# Nanobody substitutions against a bacterial plasmid stabilization protein

The target was a bacterial plasmid stabilization protein.

Target sequence: MSYRIELRPAAVRALKKIDHQDRDRIRGAIALLGENPRPPGAKALQGRDGLRVRVGNYRIIYTIDDDVLVIAVVTLGHRRDVYGR

Starting nanobody, numbered sequentially along the chain: QVQLQESGGGLVQPGGSLRLSCAASGFTSNLFIMSWVRQAPGEGREWVSGIDWFIDYPDYADSVKGRFTIARDNVKNTLYLLMDSLKSDDTAVYYCAKFPWGGVVSDIDGATSWGQGTQVTVSS

A model of the two together, with the target as the first chain:
């Protein structure tokens, strides 16, 4: 059963700033989360709700709602710049 | 099922403008990319422009960047291509096509649905 994907505003802004080829790869990774929300590389965030996965030099921060089958992509960004999220 | 129908093609002089439309139906989500792909006589298909339907963000082939504008109307489920500063080598059949959101934008073999095309002819 596939999960519906939502993007929060920070994730939308980040996608628009990313180079075209990296954007394709990140979209592919997010689409796969809709099919498998907890892949082996996903790690729970420390001290807050949510998970993260890596795609190359980027991290995707997301939450899962199993009751309504929704993944919310909270933010994403380059590994060196992803703080305060 | 997804159905796509192009319109707005025609004969125009060099330097002229046209607006193409693609009426769509049968979408089950908004997680996809819509593209314009063109085919000139005797040539293969060439990706022209795409728009991420989910985030409303466009991309363009270098050959049309600055001259063409892609847009969508999420209420009417309609894709547009505004073509300005048309040249003779823009002459082609223009197709709208639907692509998976996670696919490579320029890989035309990845399209899941195609329209029947609309002819654009740029000639003096």
């Amino acid at each position: 059963m596939s999960y519906r994907i939502e993007l929060r505003p920070a994730a939308v802004r980040a996608l628009k700033k990313i180079d075209h080829q990296d954007r394709d790869r990140i979209r592919g990774a997010i689409a796969l989360l809709g099919e498998n929300p907890r892949p082996p590389g996903a790690k729970a965030l420390q001290g807050r709700d949510g998970l993260r996965v890596r795609v190359g030099n980027y991290r995707i921060i997301y939450t899962i709602d199993d009751d309504v089958l929704v993944i919310a992509v909270v933010t994403l960004g380059h590994r060196r710049d992803v703080y305060g999220r | 099922q997804v159905q796509l129908q192009e319109s707005g093609g025609g004969l125009v002089q060099p330097g002229g403008s046209l607006r193409l439309s693609c009426a769509a139906s049968g979408f089950t989500s908004n997680l996809f990319i819509m593209s314009w792909v063109r085919q000139a006589p005797g040539e293969g298909r060439e990706w022209v422009s795409g728009i991420d339907w989910f985030i409303d963000y466009p991309d363009y082939a270098d050959s049309v960047k600055g001259r063409f504008t892609i847009a969508r109307d999420n209420v009417k489920n309609t894709l547009y291509l505004l073509m300005d500063s048309l040249k003779s080598d823009d002459t082609a059949v223009y197709y709208c096509a639907k692509f998976p959101w996670g696919g490579v934008v320029s890989d035309i073999d990845g399209a899941t649905s195609w329209g029947q095309g609309t002819q654009v002819t740029v000639s003096s």

All structures and effects on binding were computed, not measured, and reflect a prediction model's assessment of the interface.

## Step 1: L to W at position 31, D to G at position 59

This pair underperformed the starting design in silico by a wide margin. The binder's L31, in CDR1, had rested against target I5, while D59, in CDR2, had formed a hydrogen bond with target H20 and a salt bridge with target R23. The variant could not be placed reliably. Tryptophan may have been too bulky, and glycine lacks aspartate's polar side chain, but the two effects could not be separated.

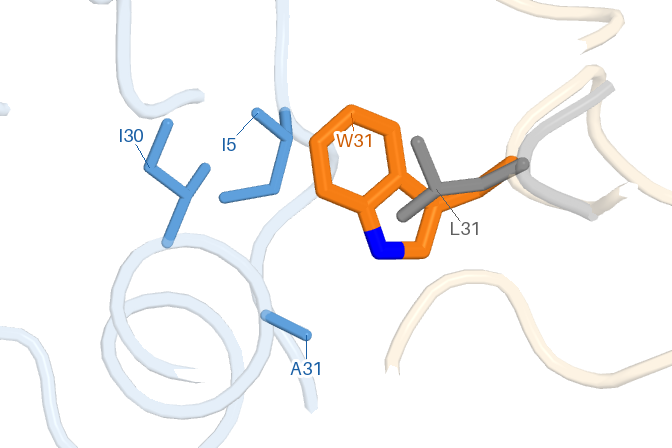
L to W at position 31, with the old side chain gray, the new one orange and target I5, I30 and A31 blue. Here and below, any dashes link polar atoms that lie close in one sampled model; the text counts only contacts that most of the models share.

## Step 2: D to Q at position 52, W to E at position 101

These substitutions were predicted to make the nanobody bind much more weakly. D52 in CDR2 had formed a salt bridge with target R27. W101 in CDR3 had packed against target L7, R27 and I30, with a backbone hydrogen bond to R27. No dependable binding arrangement emerged, plausibly because a charge pair and a large nonpolar surface disappeared together.

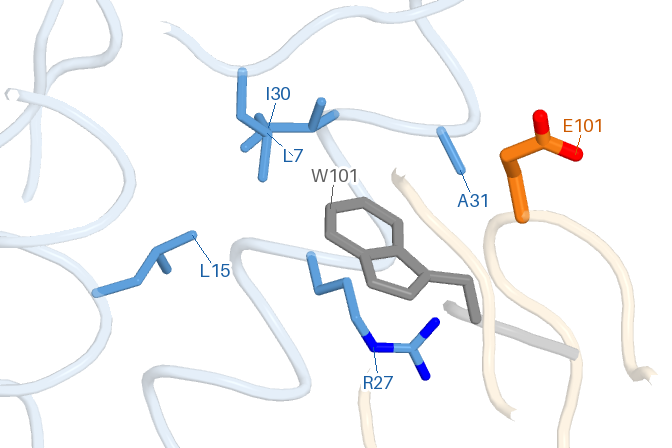
W to E at position 101, with target L7, L15, R27, I30 and A31.

## Step 3: I to E at position 33

Glutamate at this CDR1 position came out far behind in the prediction. The binder's I33 had only grazed target R27, yet the variant had no credible placement. So light a contact did not explain the loss. Although glutamate can pair with arginine, its charge may have been costly in a space suited to a nonpolar side chain.

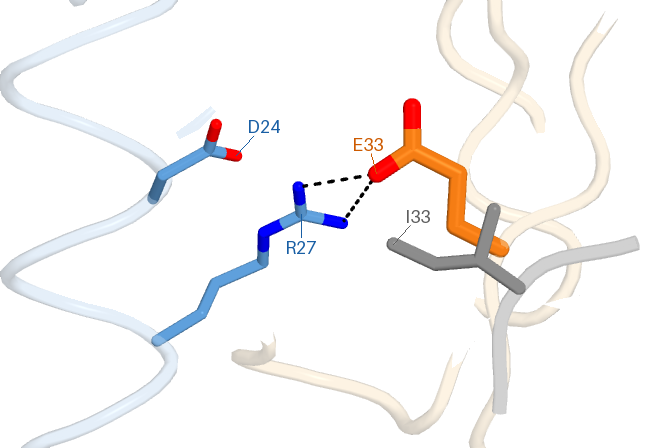
I to E at position 33, beside target D24 and R27.

## Step 4: G to S at position 102, G to Y at position 103

Replacing both CDR3 glycines underperformed in silico, leaving the starting design as the running best. G102 had brushed target D24, R27, G28 and A31, whereas the binder's G103 had no consistent partner. The variant's position was uncertain. Glycine allows close approach and unusual backbone angles, and either substitution might have compromised those properties.

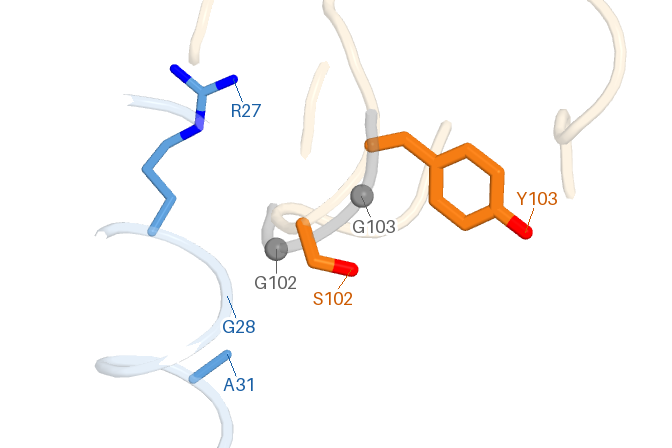
G to S at position 102 and G to Y at position 103, with target R27, G28 and A31.

## Step 5: F to A at position 54

The alanine variant was predicted to bind more tightly and became the running best. F54 in CDR2 had packed against L7 on a target strand, which alanine only skimmed. Elsewhere, the binder's W101 gained packing against target L15, while its D59 lost the salt bridge to target R23. Removing the ring may have let the tryptophan settle more fully against the target, outweighing the contacts given up.

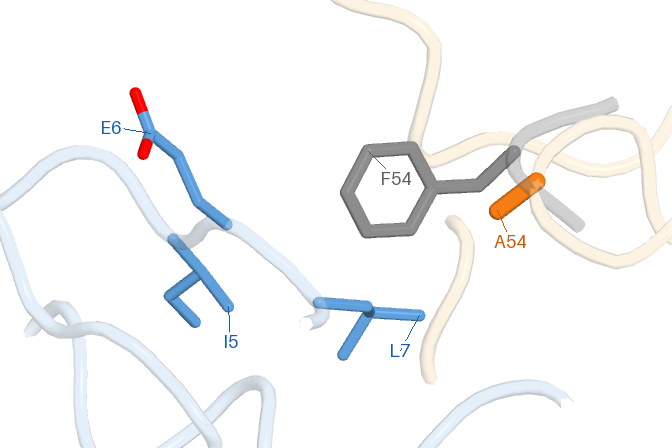
F to A at position 54, alongside target I5, E6 and L7.

## Step 6: W to L at position 101, G to M at position 102

This CDR3 pair fell far behind the new running best in the prediction. The binder's W101 had spanned target L7, L15, R27 and I30, with its neighbour G102 lying lightly against the target helix. No trustworthy complex was obtained. Leucine is hydrophobic but covers less surface than tryptophan, and methionine needs more room than glycine, so either could have contributed.

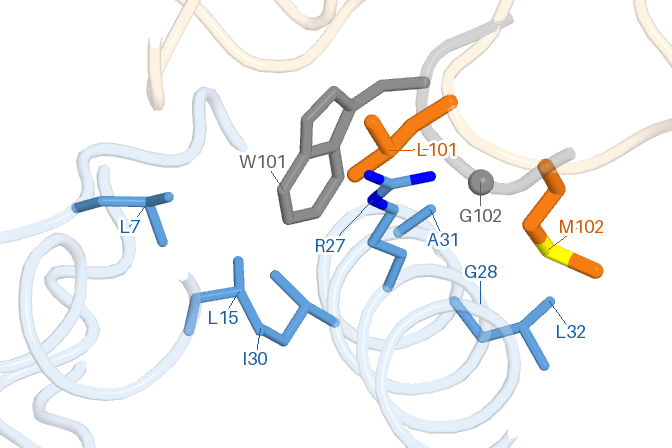
W to L at position 101 and G to M at position 102, with target residues including L7, L15, R27 and I30.

## Step 7: D to L at position 59

Leucine came out about level in the prediction and was not carried forward. By this point the binder's D59 made only slight contact with target H20, and L59 had no lasting contact at all. That an acid and a hydrocarbon performed alike suggested that this position contributed little in the running best.

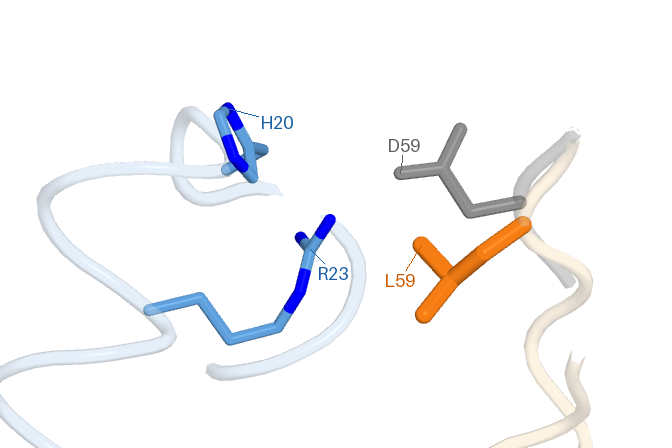
D to L at position 59, with target H20 and R23.

## Step 8: W to D at position 101, G to K at position 102

The two charged residues underperformed heavily in silico. The binder's W101 had covered a largely nonpolar patch, and its G102 had sat close to target R27, G28 and A31. The new arrangement was too uncertain to interpret. Aspartate would be a poor match for that patch, and lysine would bring bulk and positive charge near the target arginine.

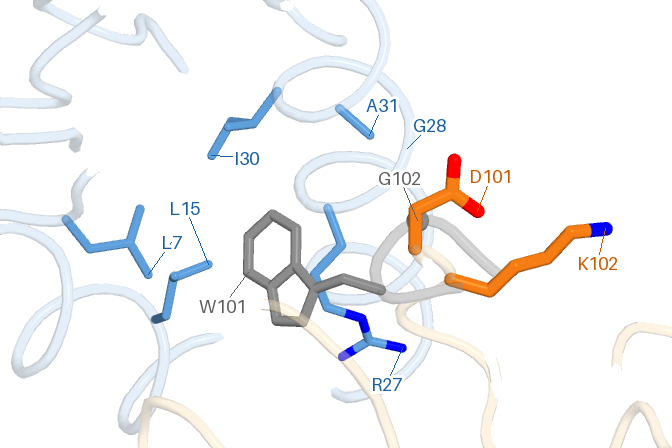
W to D at position 101 and G to K at position 102, laid onto the earlier design's pose, with target residues including L7, R27 and I30.

## Step 9: G to L at position 102

With leucine here, the nanobody was predicted to bind more weakly. The new side chain packed against target R27, G28 and A31, which glycine had merely brushed. However, the binder's I55 lost its packing against target K16, and its W101 lost contact with target L15. Leucine may have acted as a wedge, adding local contact at the expense of fit elsewhere.

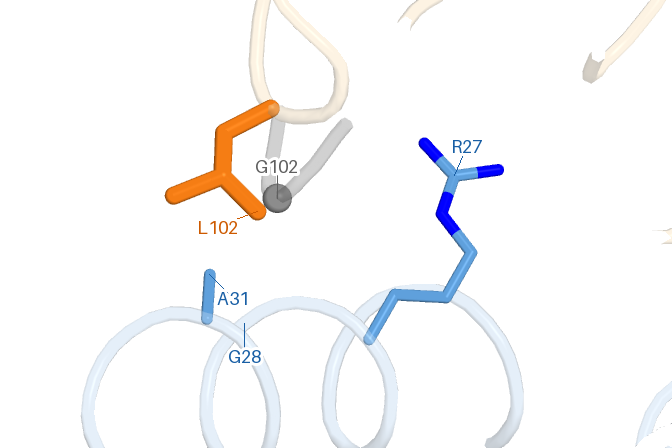
G to L at position 102, beside target R27, G28 and A31.

## Step 10: W to D at position 101

On its own, this substitution came out far behind in the prediction. Tryptophan's broad packing gave way to a faint contact with target A31, and the nanobody shifted. Its S29 now met target I5, and its L31 met target R27 and I30. Target K16 lost both its backbone hydrogen bond with binder I55 and its packing with binder Y57. These changes suggested that W101 helped anchor the whole binder.

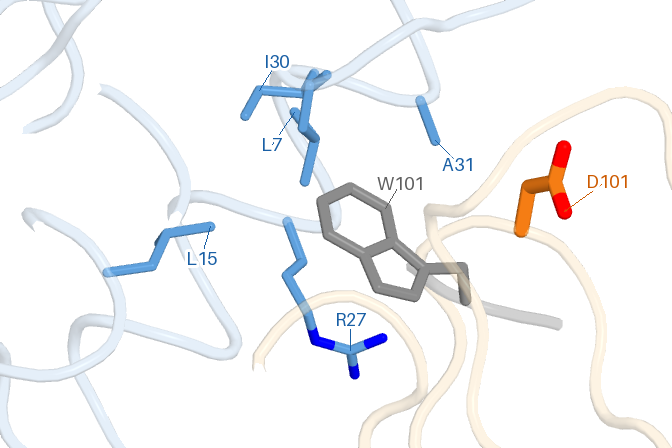
W to D at position 101, with target L7, L15, R27, I30 and A31.

## Step 11: Y to Q at position 57, V to S at position 104

Together these outperformed the running best in silico, and both were carried forward with A54. Y57 in CDR2 had packed against target K16 and R23, whereas glutamine kept only the R23 contact. V104 in CDR3 had grazed target D24, and serine had no regular partner. The contacts did not explain the gain, and neither substitution could be credited alone.

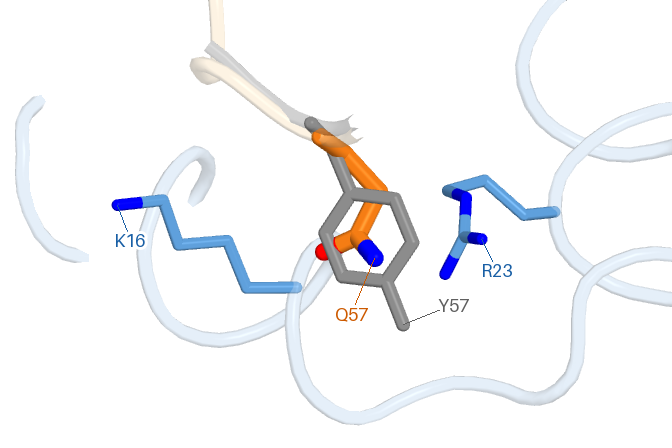
Y to Q at position 57, with target K16 and R23.

## Step 12: I to M at position 33, W to F at position 101

This variant was predicted to bind far more weakly than the running best. Methionine packed against target R27, which isoleucine had only skimmed. Phenylalanine retained packing with target R27 and I30 but lost L7, L15 and the backbone hydrogen bond to R27. The smaller ring's shorter reach was a plausible cause, although a cost from methionine could not be excluded.

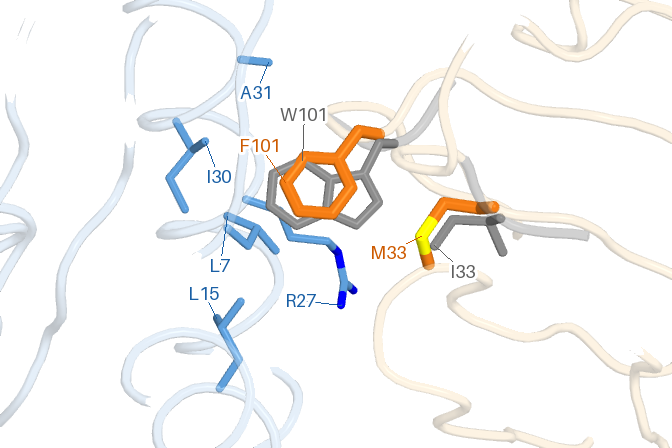
W to F at position 101 and I to M at position 33, with target L7, L15, R27, I30 and A31.

## Step 13: D to Q at position 52

Glutamine alone underperformed by a large margin in silico. The salt bridge to target R27 vanished, and the nanobody adopted a different pose in which its Q52 lay against target L32. A neutral amide can form hydrogen bonds but cannot balance arginine's charge, so the original pairing probably helped orient the binder.

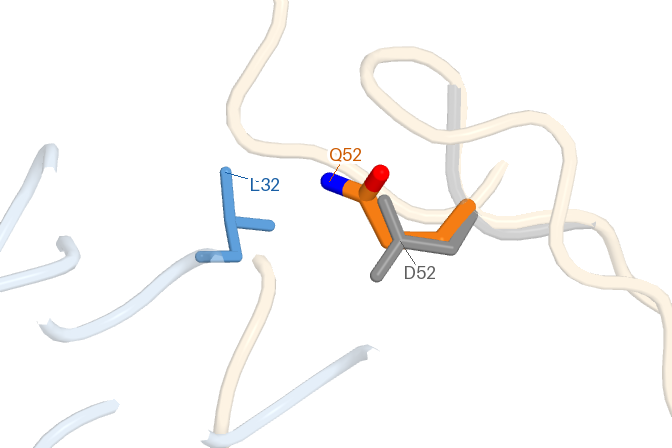
D to Q at position 52, with target L32 and the old binder laid onto the new pose.

## Step 14: Q to W at position 57

Tryptophan came out behind the running best in the prediction. It kept glutamine's packing against target R23 and also reached target I18, while the backbone hydrogen bond between binder I55 and target K16 disappeared. The large ring may have hindered the fit of CDR2 despite touching more of the target.

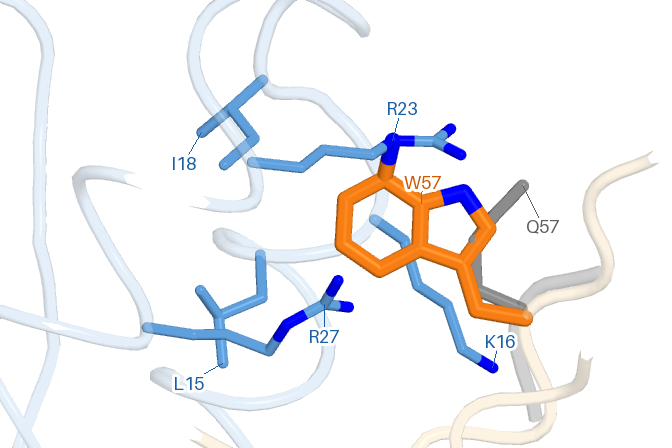
Q to W at position 57, among target L15, K16, I18, R23 and R27.

## Step 15: D to E at position 52

The glutamate variant was predicted to bind much more weakly. Where aspartate had paired with target R27, glutamate packed against that residue and formed salt bridges with both R23 and R27. It also approached the negatively charged target D24, and the binder's W101 lost its packing against target L15. Repulsion and a disturbed fit may have outweighed the extra salt bridge.

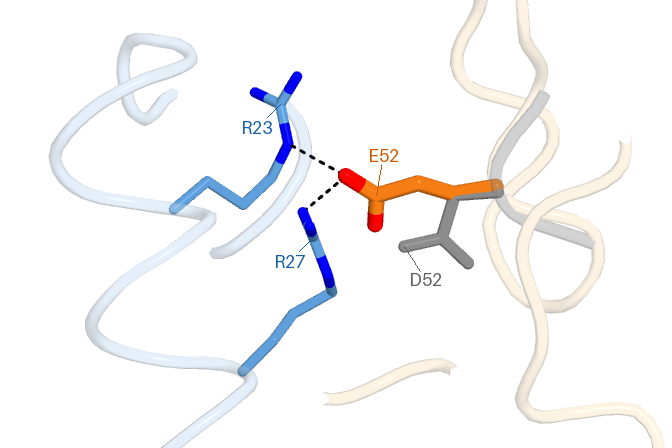
D to E at position 52, with target R23 and R27.

## Step 16: D to S at position 52

Serine finished far behind in the prediction. Short and uncharged, it made only a glancing contact with target R27 in place of the salt bridge. The binder's Q57 gained a hydrogen bond to the backbone of target K16, evidently too little to compensate. Taken with glutamine and glutamate, serine suggested that position 52 needed both aspartate's charge and its length.

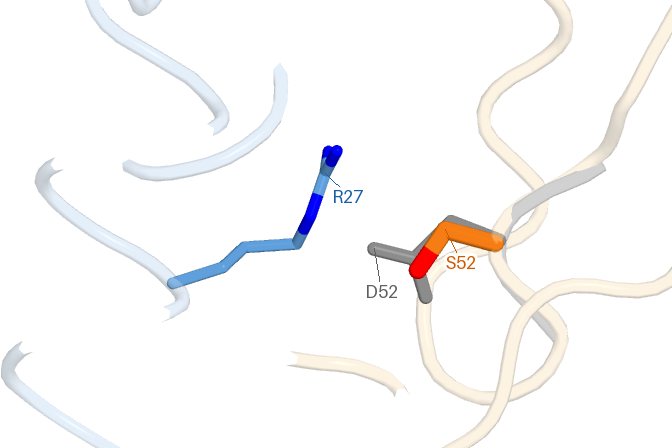
D to S at position 52, beside target R27.

## Step 17: A to F at position 54, G to D at position 102

This combination strongly underperformed in silico. The binder's A54 had lightly touched target L7 and V12, and its G102 had done the same with target R27, G28 and A31. The variant could not be positioned with confidence. It reversed the favorable substitution of step 5 and added a charged side chain where space seemed scarce, so both changes may have hurt.

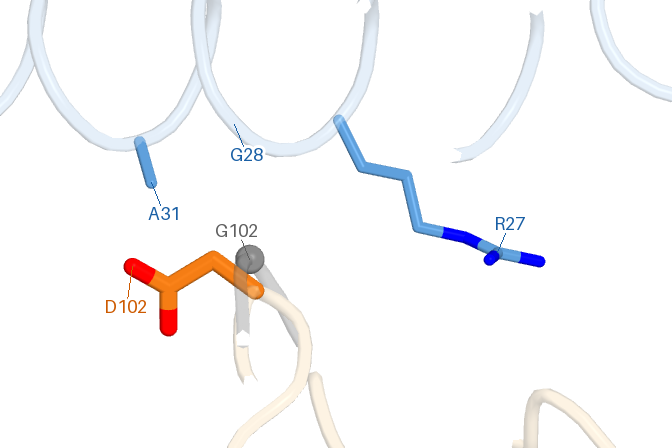
G to D at position 102, with target R27, G28 and A31.

## Step 18: W to E at position 101

Glutamate by itself was predicted to make binding far weaker. Tryptophan had packed against target L7, L15, R27 and I30, and no reliable complex emerged without it. As with aspartate, the nearby arginine apparently could not make an acid acceptable on an otherwise hydrophobic patch.

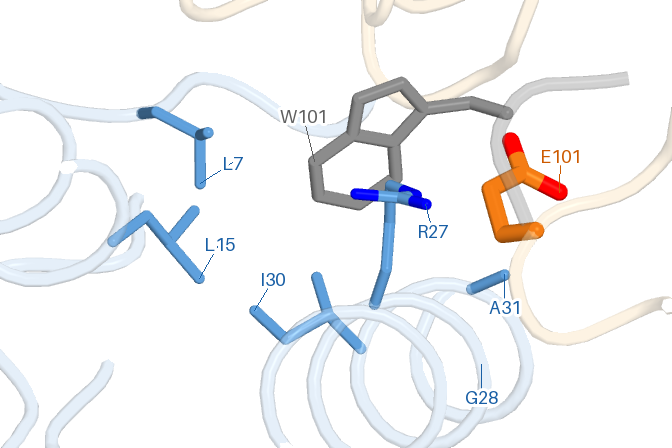
W to E at position 101, with target L7, L15, R27, G28, I30 and A31.

## Step 19: Q to V at position 57

Valine came out ahead in the prediction and was carried forward. It packed against target K16 as well as R23, glutamine's partner. Lysine and arginine have nonpolar stems beneath their charged tips, which a compact hydrophobic side chain may suit. The backbone hydrogen bond between binder I55 and target K16 was lost, as in step 14, so that loss alone could not explain tryptophan's result.

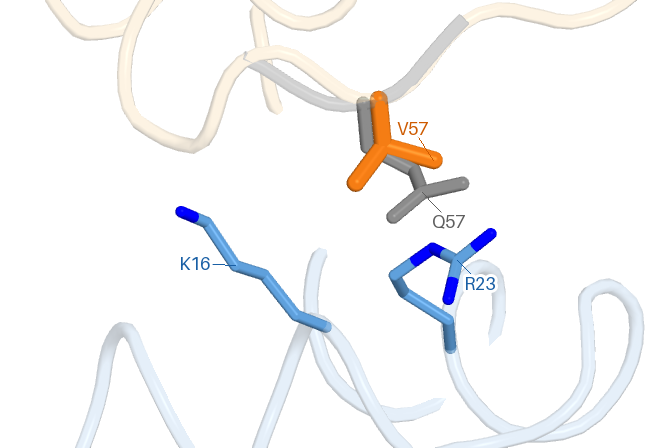
Q to V at position 57, with target K16 and R23.

## The resulting design: F to A at position 54, Y to V at position 57, V to S at position 104

The design from step 19 was the overall best, predicted to bind far more tightly than the starting nanobody.

Final sequence: QVQLQESGGGLVQPGGSLRLSCAASGFTSNLFIMSWVRQAPGEGREWVSGIDWAIDVPDYADSVKGRFTIARDNVKNTLYLLMDSLKSDDTAVYYCAKFPWGGSVSDIDGATSWGQGTQVTVSS

Its interface was modelled with confidence. In CDR1, L31 packed against target I5 and L7, and I33 against target R27. In CDR2, D52 paired with target R27, I55 lay against target V12, L15 and K16, V57 met target K16 and R23, and D59 packed against and hydrogen-bonded to target H20. In CDR3, W101 covered target L7, L15, R27 and I30.

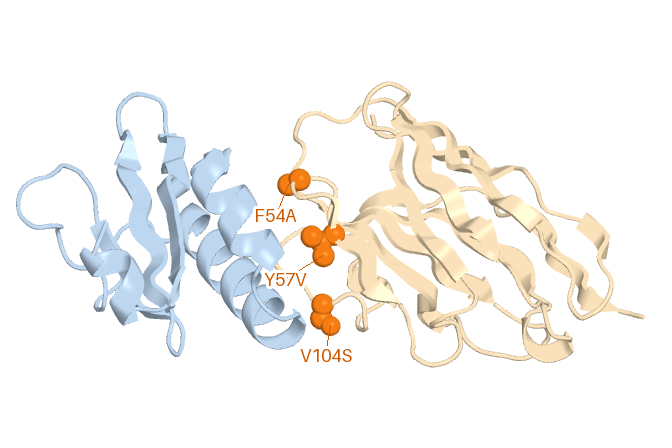
The final complex, with the target pale blue, the binder pale orange and side chains that differ from the start as orange spheres.

## What this target wants from a binder

The predictions favored two binder anchors around target R27: tryptophan at position 101 to cover the adjoining hydrophobic patch, and aspartate at position 52 to supply a short negative side chain. Every variant that replaced either fell far behind, even with conservative substitutions.

Around these anchors, they favored compact binder residues: alanine at 54, valine at 57 and glycine at 102. Nonpolar side chains at 31, 33 and 55 completed the modelled packing, although 31 was never varied alone and 55 was never varied. Position 59 tolerated leucine, and the contribution of serine at 104 remained unresolved.

The predictions argued against acids at binder positions 33 and 101, large rings at 54 and 57, and added bulk at 102. Extra local contacts were generally a poor trade when they came with a loss of packing by the binder's W101.